# A nanobody against putative enoyl-CoA hydratase 1 from Shimia

The surface this nanobody covers on Shimia putative enoyl-CoA hydratase 1 lies mainly near the target's N-terminus, where a loop, a short helix and a strand mix hydrophobic and charged side chains. All structures and outcomes here are computed, and none has been tested experimentally.

Target: MISRILKLEDGVGCEFGLSKWVQIEPSMITAFAQATGEQPESSAPDVAPSFLTLSLLSQMIADAVPRTEAESTGINYGFDRVRFVTPVIAGAEIRGRFTLAKYAEPQPGVIETQWNVTVEIKDEEKPALVAQWKNLRFEKDTATLAQAS

Starting nanobody: QVQLVESGGGLVQPGGSLRLSCAASGFTLSDYAMGWFRQDPGKEREFVAALHPFSGKAAYADSVKGRFTISRDNAKNTLYLQMNNPKPEDTAVYYCARGKYNRYALYESDFGYWGQGTQVTVSS

Computed backbone of the complex, before any changes:
């Protein structure tokens, strides 16, 4: 069990960390294309679709900001901004850098966060993308709720 | 060379007060998440309090909230823990710890440098 010793909301304005490096495999590009019906351009077959890179944010934030057991689910709530900066080529390694920009609890047990995200490409000056990413999370009362069902 | 040296521990009566100090050298204290932890013999180390880098925003374990105050003096490069109204359960070795540069720390594992500790004993 991983226990958080500091509150997430106290970190607004701070960088929380970096995800692990994720290597973009050719098989990932193929699987993504098959799942979405998106075909790579014939002149750039090894370029990862930009939405593949974006889709990896969920994996990256889990590395950089693990949830406590009290949190039930995280939901993509949207983006205020996404900018794709540099194409990612198969074999490249990318990682996410996460800064907590906003935190709110609009209702008890409902947590809203906004992250400034930079997806870095290993050994490259320019990032793959930058984003302002909104998440909505629900805290569990697991023992009490489990008994009621 | 990074060093953290705790001082100010000792015997205190319940309801009294005690102030712990952590002299830091080899780095600028305000650039890092800084923390106080405590440990009884044979038990796991327990979070007490931390300061956010730059702003100095404080966070506390529920067991000490309202009684302990973490602070720093940037000119002296020193971290403090003011322990008011200590209780027998606050008896422990208290450690000063440094997190990562310019990053908010969420877990004990985010703290990479530790002092030698100072004993606090609250008489029953």
């Amino acid at each position: 069990m991983i226990s958080r010793i500091l509150k997430l909301e106290d970190g607004v304005g701070c960088e929380f960390g970096l995800s692990k490096w994720v290597q973009i495999e050719p098989s990932m590009i193929t699987a993504f294309a098959q799942a979405t019906g998106e075909q790579p351009e014939s002149s750039a077959p090894d370029v990862a679709p930009s939405f593949l890179t974006l889709s990896l944010l969920s994996q990256m934030i889990a590395d950089a900001v693990p949830r406590t057991e009290a949190e039930s689910t995280g939901i993509n709530y949207g983006f205020d901004r996404v900018r794709f900066v540099t194409p990612v080529i198969a074999g490249a390694e990318i990682r996410g850098r996460f800064t907590l920009a906003k935190y709110a609890e609009p209702q008890p047990g409902v947590i809203e966060t906004q992250w400034n995200v930079t997806v870095e490409i290993k050994d490259e000056e320019k990032p793959a993308l930058v984003a302002q990413w909104k998440n909505l999370r629900f805290e569990k009362d697991t023992a009490t709720l489990a008994q009621a069902s | 060379q990074v060093q953290l040296v705790e001082s100010g521990g000792g015997l205190v009566q319940p309801g009294g007060s005690l102030r712990l100090s952590c002299a830091a050298s080899g780095f600028t204290l305000s650039d890092y998440a800084m923390g106080w932890f405590r440990q009884d013999p044979g038990k796991e180390r327990e979070f007490v309090a931390a300061l956010h880098p730059f702003s100095g925003k404080a966070a506390y374990a529920d067991s000490v909230k309202g009684r302990f105050t973490i602070s720093r003096d940037n000119a002296k490069n020193t971290l403090y823990l003011q322990m008011n109204n200590p209780k027998p359960e606050d008896t422990a070795v208290y450690y000063c710890a440094r997190g990562k540069y310019n990053r908010y720390a969420l877990y004990e594992s985010d703290f990479g440098y530790w002092g030698q500790g100072t004993q606090v004993t609250v008489s029953s």

Numbering is sequential along each chain, without an antibody scheme. At the start, the binder's CDR3 makes most of the contacts, helped by CDR2 and the framework. Mutations are always in the binder, and each variant is built from and compared with the incumbent, the best design so far.

## A50S, Y107V and E108V

In CDR2, A50 rests on the target's L6. In CDR3, Y107 lies against target I2, S3, R4 and P66 and hydrogen-bonds to the P66 backbone, while E108 grazes I5.

The variant ranks better and becomes the incumbent. The pose shifts: V107 meets target T68, V108 pairs backbones with S3, and S50 only brushes I5. Binder H52 gains target L6, and F54 gains E15 and F16. Valine's preference for extended backbones may help, though the three mutations cannot be judged separately.

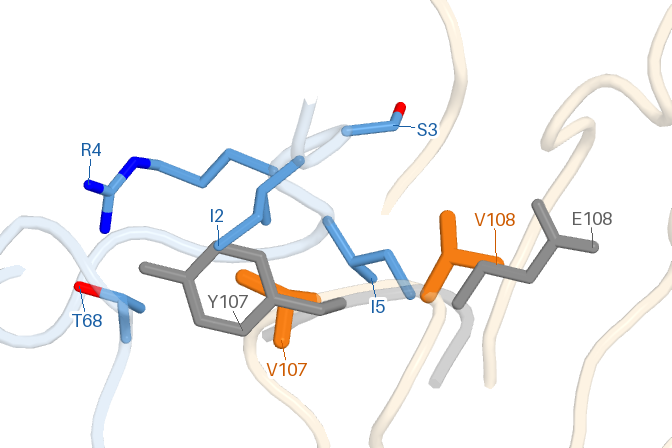
Y107V and E108V near target I2, S3, R4, I5 and T68, with old side chains gray, new ones orange and target residues blue. Each close-up shows one of several predicted models, with close polar atoms joined by dashes; the text follows the consensus of the predictions, so the two can differ.

## D31T and Y104W

D31, in CDR1, has no lasting target contact. Y104, in CDR3, sits against target L6, C14, E15 and F16 and pairs backbones with F16.

Predicted affinity falls, and the incumbent stays. W104 adds contact with target G11 and a hydrogen bond to the E15 backbone, T31 remains unengaged, and binder R103 loses target V65. These contacts do not readily explain the decline.

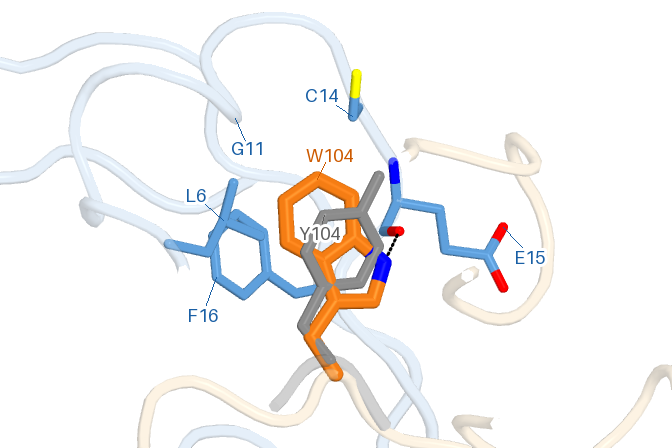
Y104W beside target L6, G11, C14, E15 and F16.

## Y101H, Y104S and V108S

Y101 of CDR3 skims the target's D63, Y104 covers the patch around L6 and F16, and V108 packs and pairs backbones with S3.

This variant is a far poorer predicted binder and is dropped. The calculation finds no reliable pose. The two serines remove much nonpolar surface, a plausible cause, although Y101H may contribute.

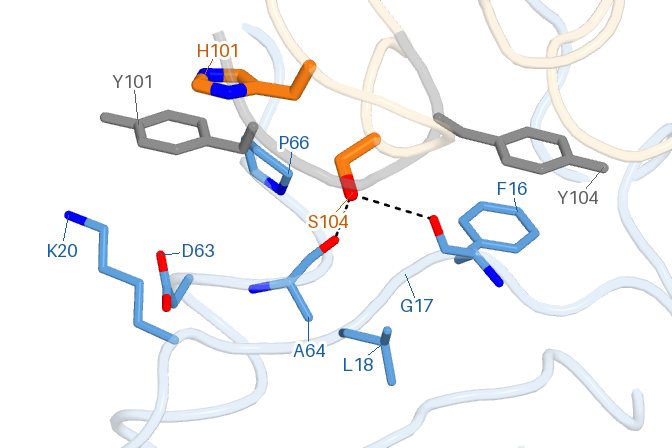
Y104S and Y101H with target F16, G17, L18, K20, D63, A64 and P66.

## F54G, R103N and Y104H

F54, in CDR2, lies along target E15 through L18. R103 hydrogen-bonds to the backbone of target A62 and D63 and leans on A64 through P66, while Y104 covers L6 and F16.

The combination ranks far worse, so the incumbent holds. Its placement on the target is uncertain. All three side chains shrink, probably sacrificing both aromatic packing and the reach of the arginine.

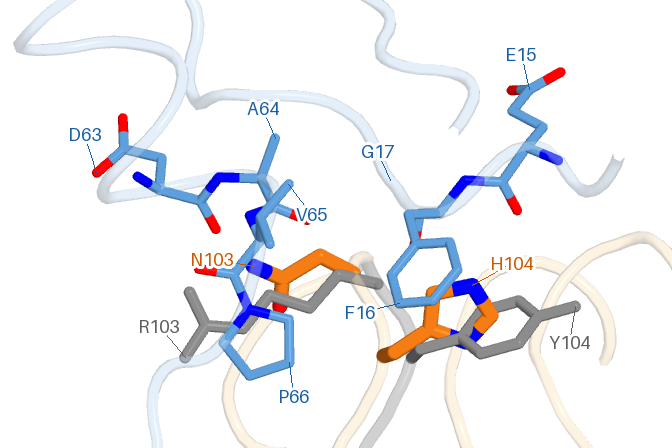
R103N and Y104H with target E15 through G17 and D63 through P66.

## N102E and Y104W

N102, in CDR3, touches the target's L18 and pairs with its backbone. Y104 again starts against L6, C14, E15 and F16.

Predicted affinity rises, and both mutations carry forward. E102 keeps the backbone bond, W104 again adds target G11 and the E15 backbone, and binder L106 gains target L8 and F16. The broad indole may cover this patch more fully. Yet Y104W lost ground when paired with D31T, so the accompanying mutation evidently matters.

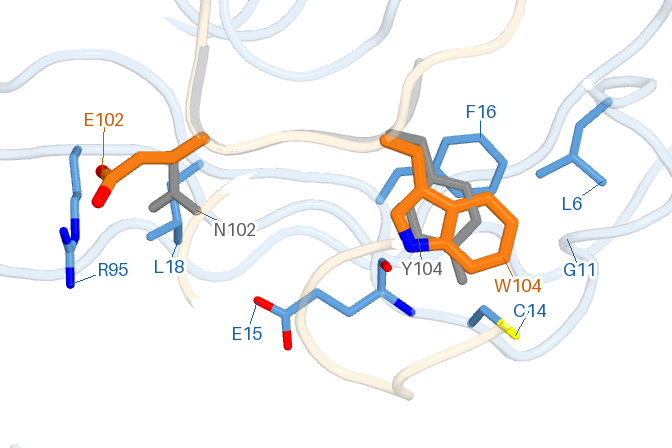
Y104W and N102E among target L6, G11, C14, E15, F16, L18 and R95.

## H52F and W104Y

H52, in CDR2, touches the target's L6. W104 spans L6, G11, C14 and F16 and bonds to the backbone of E15 and F16.

The calculation strongly disfavors this pair, and neither mutation is kept. F52 spreads over target L6, G11, C14 and F16, while Y104 gives up G11, C14 and the E15 bond. Binder F54 and L106 both lose target F16. The phenyl ring seems to take over the tryptophan's territory without replacing its polar contact.

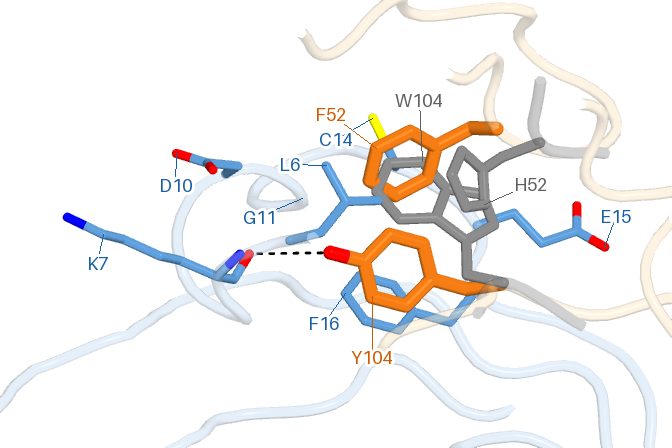
W104Y and H52F near target L6, G11, C14, E15 and F16.

## E102Y and R103E

E102 pairs backbones with the target's L18, and R103 bonds to the backbone of A62 and D63 while resting on A64 through P66.

Predicted affinity is far lower, and the incumbent is unchanged. No dependable pose emerges. Glutamate cannot donate hydrogen bonds as arginine does, and it would bring negative charge near target D63, though the tyrosine's part is unknown.

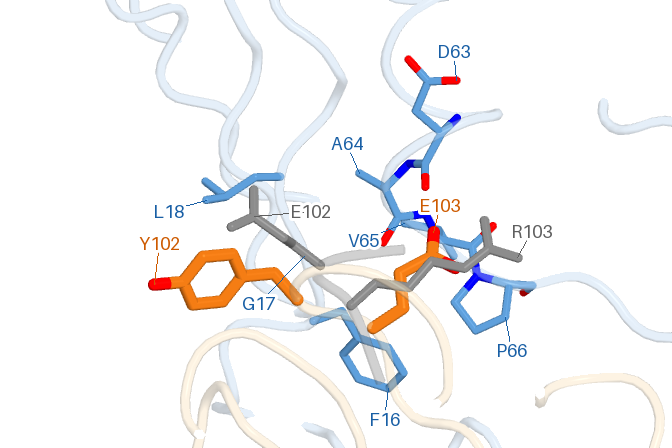
R103E and E102Y with target F16 through L18 and D63 through P66.

## S50D, S55I and L106T

In CDR2, S50 and S55 just reach the target's I5 and C14, respectively. L106, in CDR3, nestles among target L6, L8, F16 and P66 and pairs backbones with I5 and L6.

The variant ranks far worse and is set aside. It has no convincing docked position. Threonine probably fills the leucine's hydrophobic site poorly, and a charge beside target I5 may add to the cost.

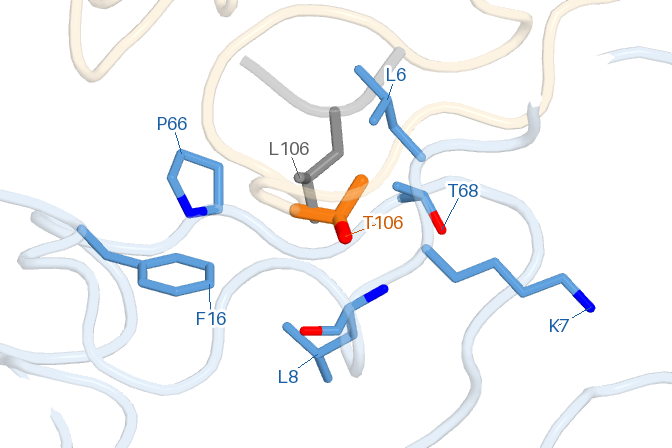
L106T amid target L6, K7, L8, F16, P66 and T68.

## Y101S and L106I

In this incumbent, Y101 lies against the target's K20, and L106 occupies the site formed by L6, L8, F16 and P66.

Predicted affinity falls steeply, so both residues stay as they were. The pose is again unresolved. Isoleucine matches leucine in size but branches nearer the backbone, which may spoil the fit; the loss of Y101 cannot be excluded here.

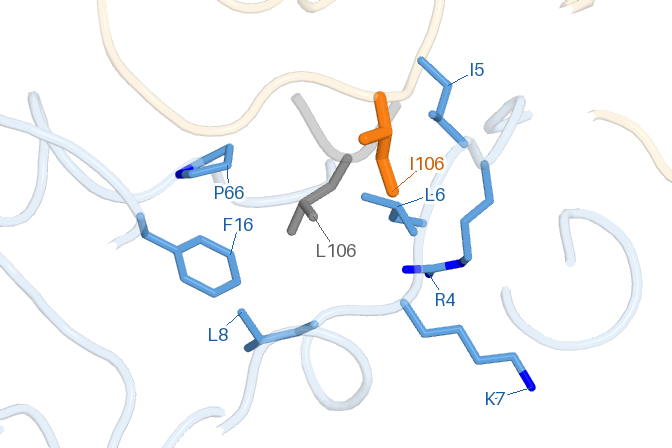
L106I with target R4 through L8, F16 and P66.

## A105V and V107I

In CDR3, A105 makes glancing contact with the target's I5 and L6, and V107 touches S3 and T68.

The result is a better predicted binder and the new incumbent. I107 reaches target I2, while V105 only grazes I5. Extra aliphatic contact is a possible reason, as is the liking of β-branched residues for an extended chain.

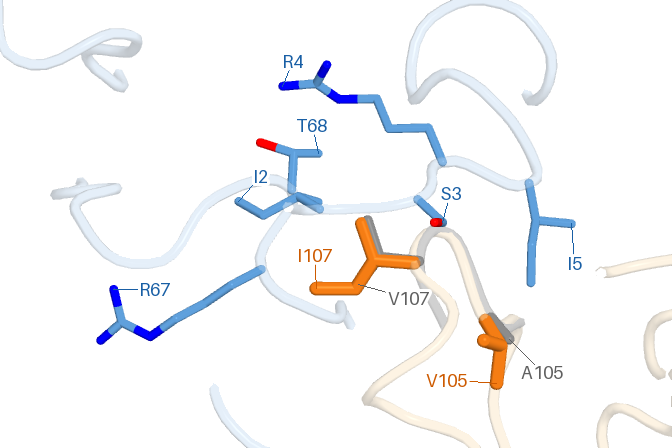
V107I and A105V beside target I2 through I5, R67 and T68.

## D31T and H52N

D31 still has no steady partner on the target, and H52 rests on the target's L6.

This pair is strongly disfavored, leaving the incumbent in place. N52 hydrogen-bonds to the target's E15 backbone but leaves L6, and T31 stays unengaged. Binder K57 also loses target L6, F54 loses F16, and E102 loses its backbone bond to L18. The new bond apparently cannot offset these losses.

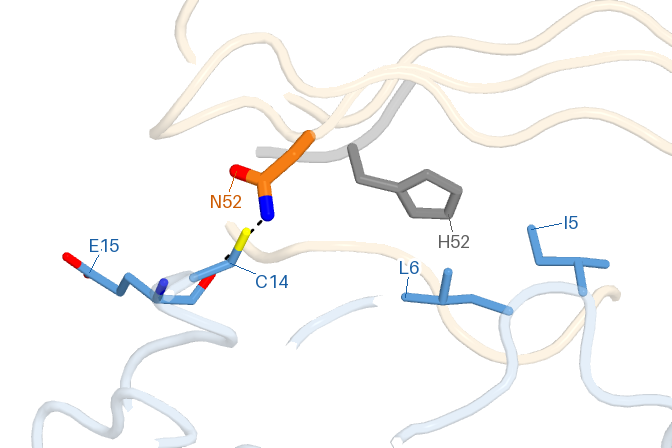
H52N near target I5, L6, C14 and E15.

## E102G and D110Y

E102 holds the backbone pairing with the target's L18, while D110, in CDR3, lightly contacts P66 and R67.

The variant ranks far worse and is not retained. No trustworthy pose is found. Glycine could still make the backbone bond but may loosen the loop, and tyrosine removes a negative charge near target R67.

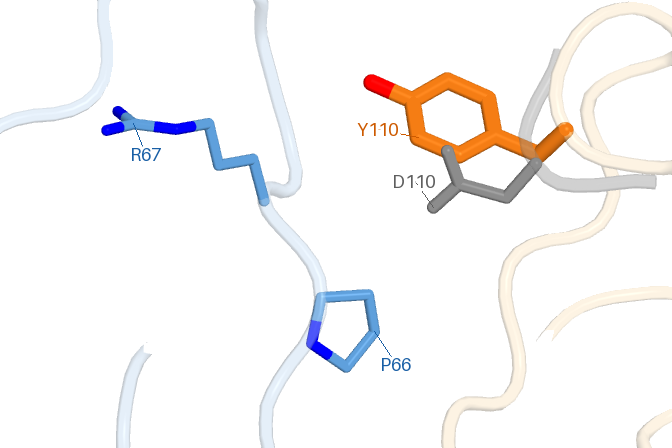
D110Y beside target P66 and R67.

## L106F and I107F

L106 sits among the target's L6, L8, F16 and P66 and pairs backbones with I5. I107 touches target I2.

Predicted affinity is much lower, and the aliphatic pair stays. F106 keeps the leucine's contacts and adds target K7, while F107 meets I2, R4 and T68. Elsewhere, binder F54 loses target L18, K57 loses L6, and Y101 loses K20. The bulkier rings may gain local contact by unsettling the wider interface.

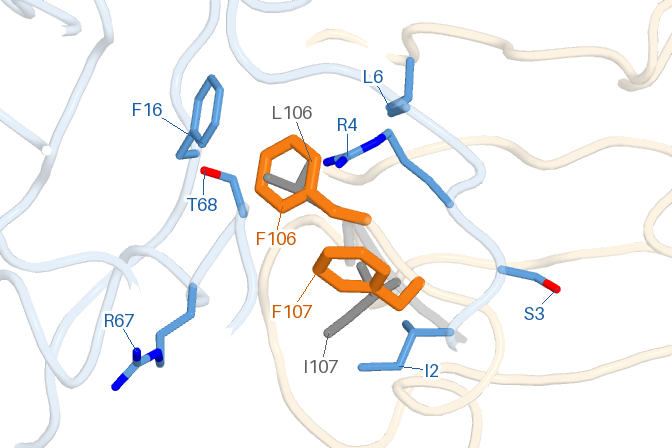
L106F and I107F with target I2, S3, R4, L6, F16, R67 and T68.

## D31T and Y101G

D31 makes no consistent target contact, and Y101 leans on the target's K20.

The calculation favors this variant, which becomes the incumbent. Neither new residue steadily touches the target, and binder R103 loses its bond to the target's A62 backbone, so contacts do not explain the gain. Glycine may let CDR3 settle more easily. The tyrosine is dispensable here, which casts more suspicion on L106I in the earlier pairing with Y101S.

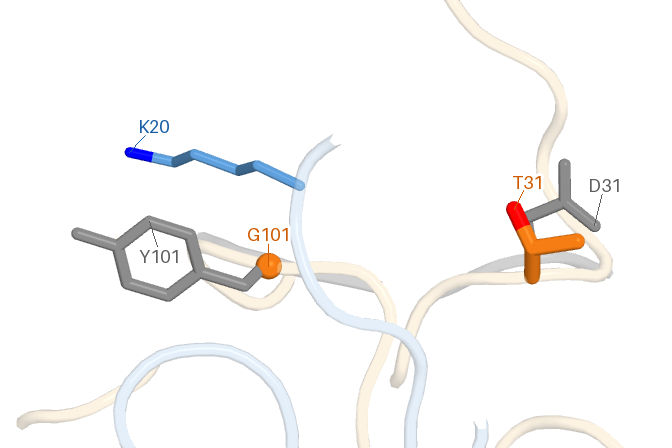
Y101G and D31T, with target K20.

## K57R and E102I

K57, in CDR2, lies on the target's L6, and E102 touches L18 and pairs with its backbone.

This is a far poorer predicted binder, and the incumbent stands. Its pose cannot be assigned with confidence. Isoleucine may disturb the loop beside target L18, or arginine may fit badly over L6.

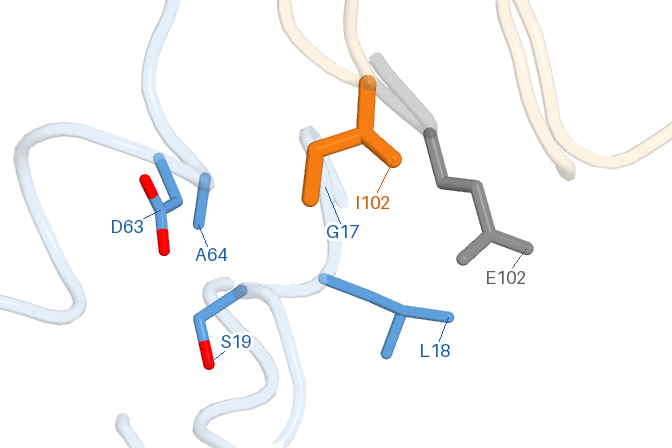
E102I near target G17, L18, S19, D63 and A64.

## What the target wants from a binder

The best design carries D31T, A50S, Y101G, N102E, Y104W, A105V, Y107I and E108V. It ranks far better than the start, and its predicted interface is confident.

Final nanobody: QVQLVESGGGLVQPGGSLRLSCAASGFTLSTYAMGWFRQDPGKEREFVASLHPFSGKAAYADSVKGRFTISRDNAKNTLYLQMNNPKPEDTAVYYCARGKGERWVLIVSDFGYWGQGTQVTVSS

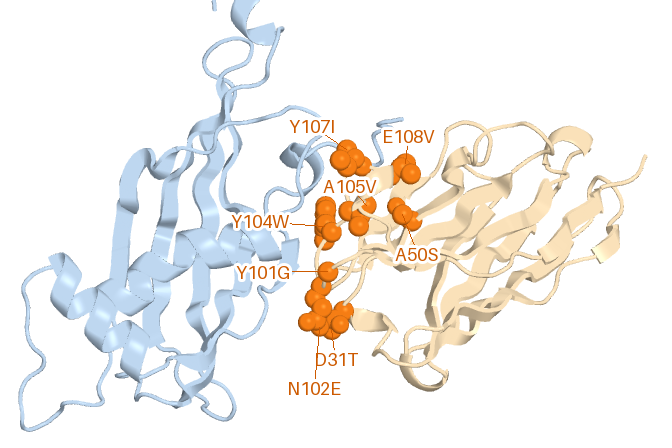
The final complex, with the target pale blue, the binder pale orange and side chains that differ from the start as orange spheres.

The predictions favor a CDR3 that pairs backbones with the target: binder E102 with L18, W104 with F16, L106 with I5 and L6, and V108 with S3. Side chains complete the fit. Position 104 suits a large aromatic over target L6, G11, C14 and F16, with tryptophan preferred in the company of E102. Position 106 suits leucine against L6, L8 and P66, positions 107 and 108 suit medium aliphatic residues, and R103 supplies a long donor reaching the target's D63 backbone. In CDR2, the favored designs keep H52 and K57 by target L6 and F54 along E15 through L18.

Because mutations came in groups, the cautions are provisional. The predictions discourage small or more polar residues at 104, shortening or charge reversal at 103, and replacing L106, H52 or F54. Tyrosine, glycine and isoleucine at 102 appear only in disfavored variants. Added contact is no guarantee either, since phenylalanines at 52, 106 and 107 touch more of the target in designs that rank far worse.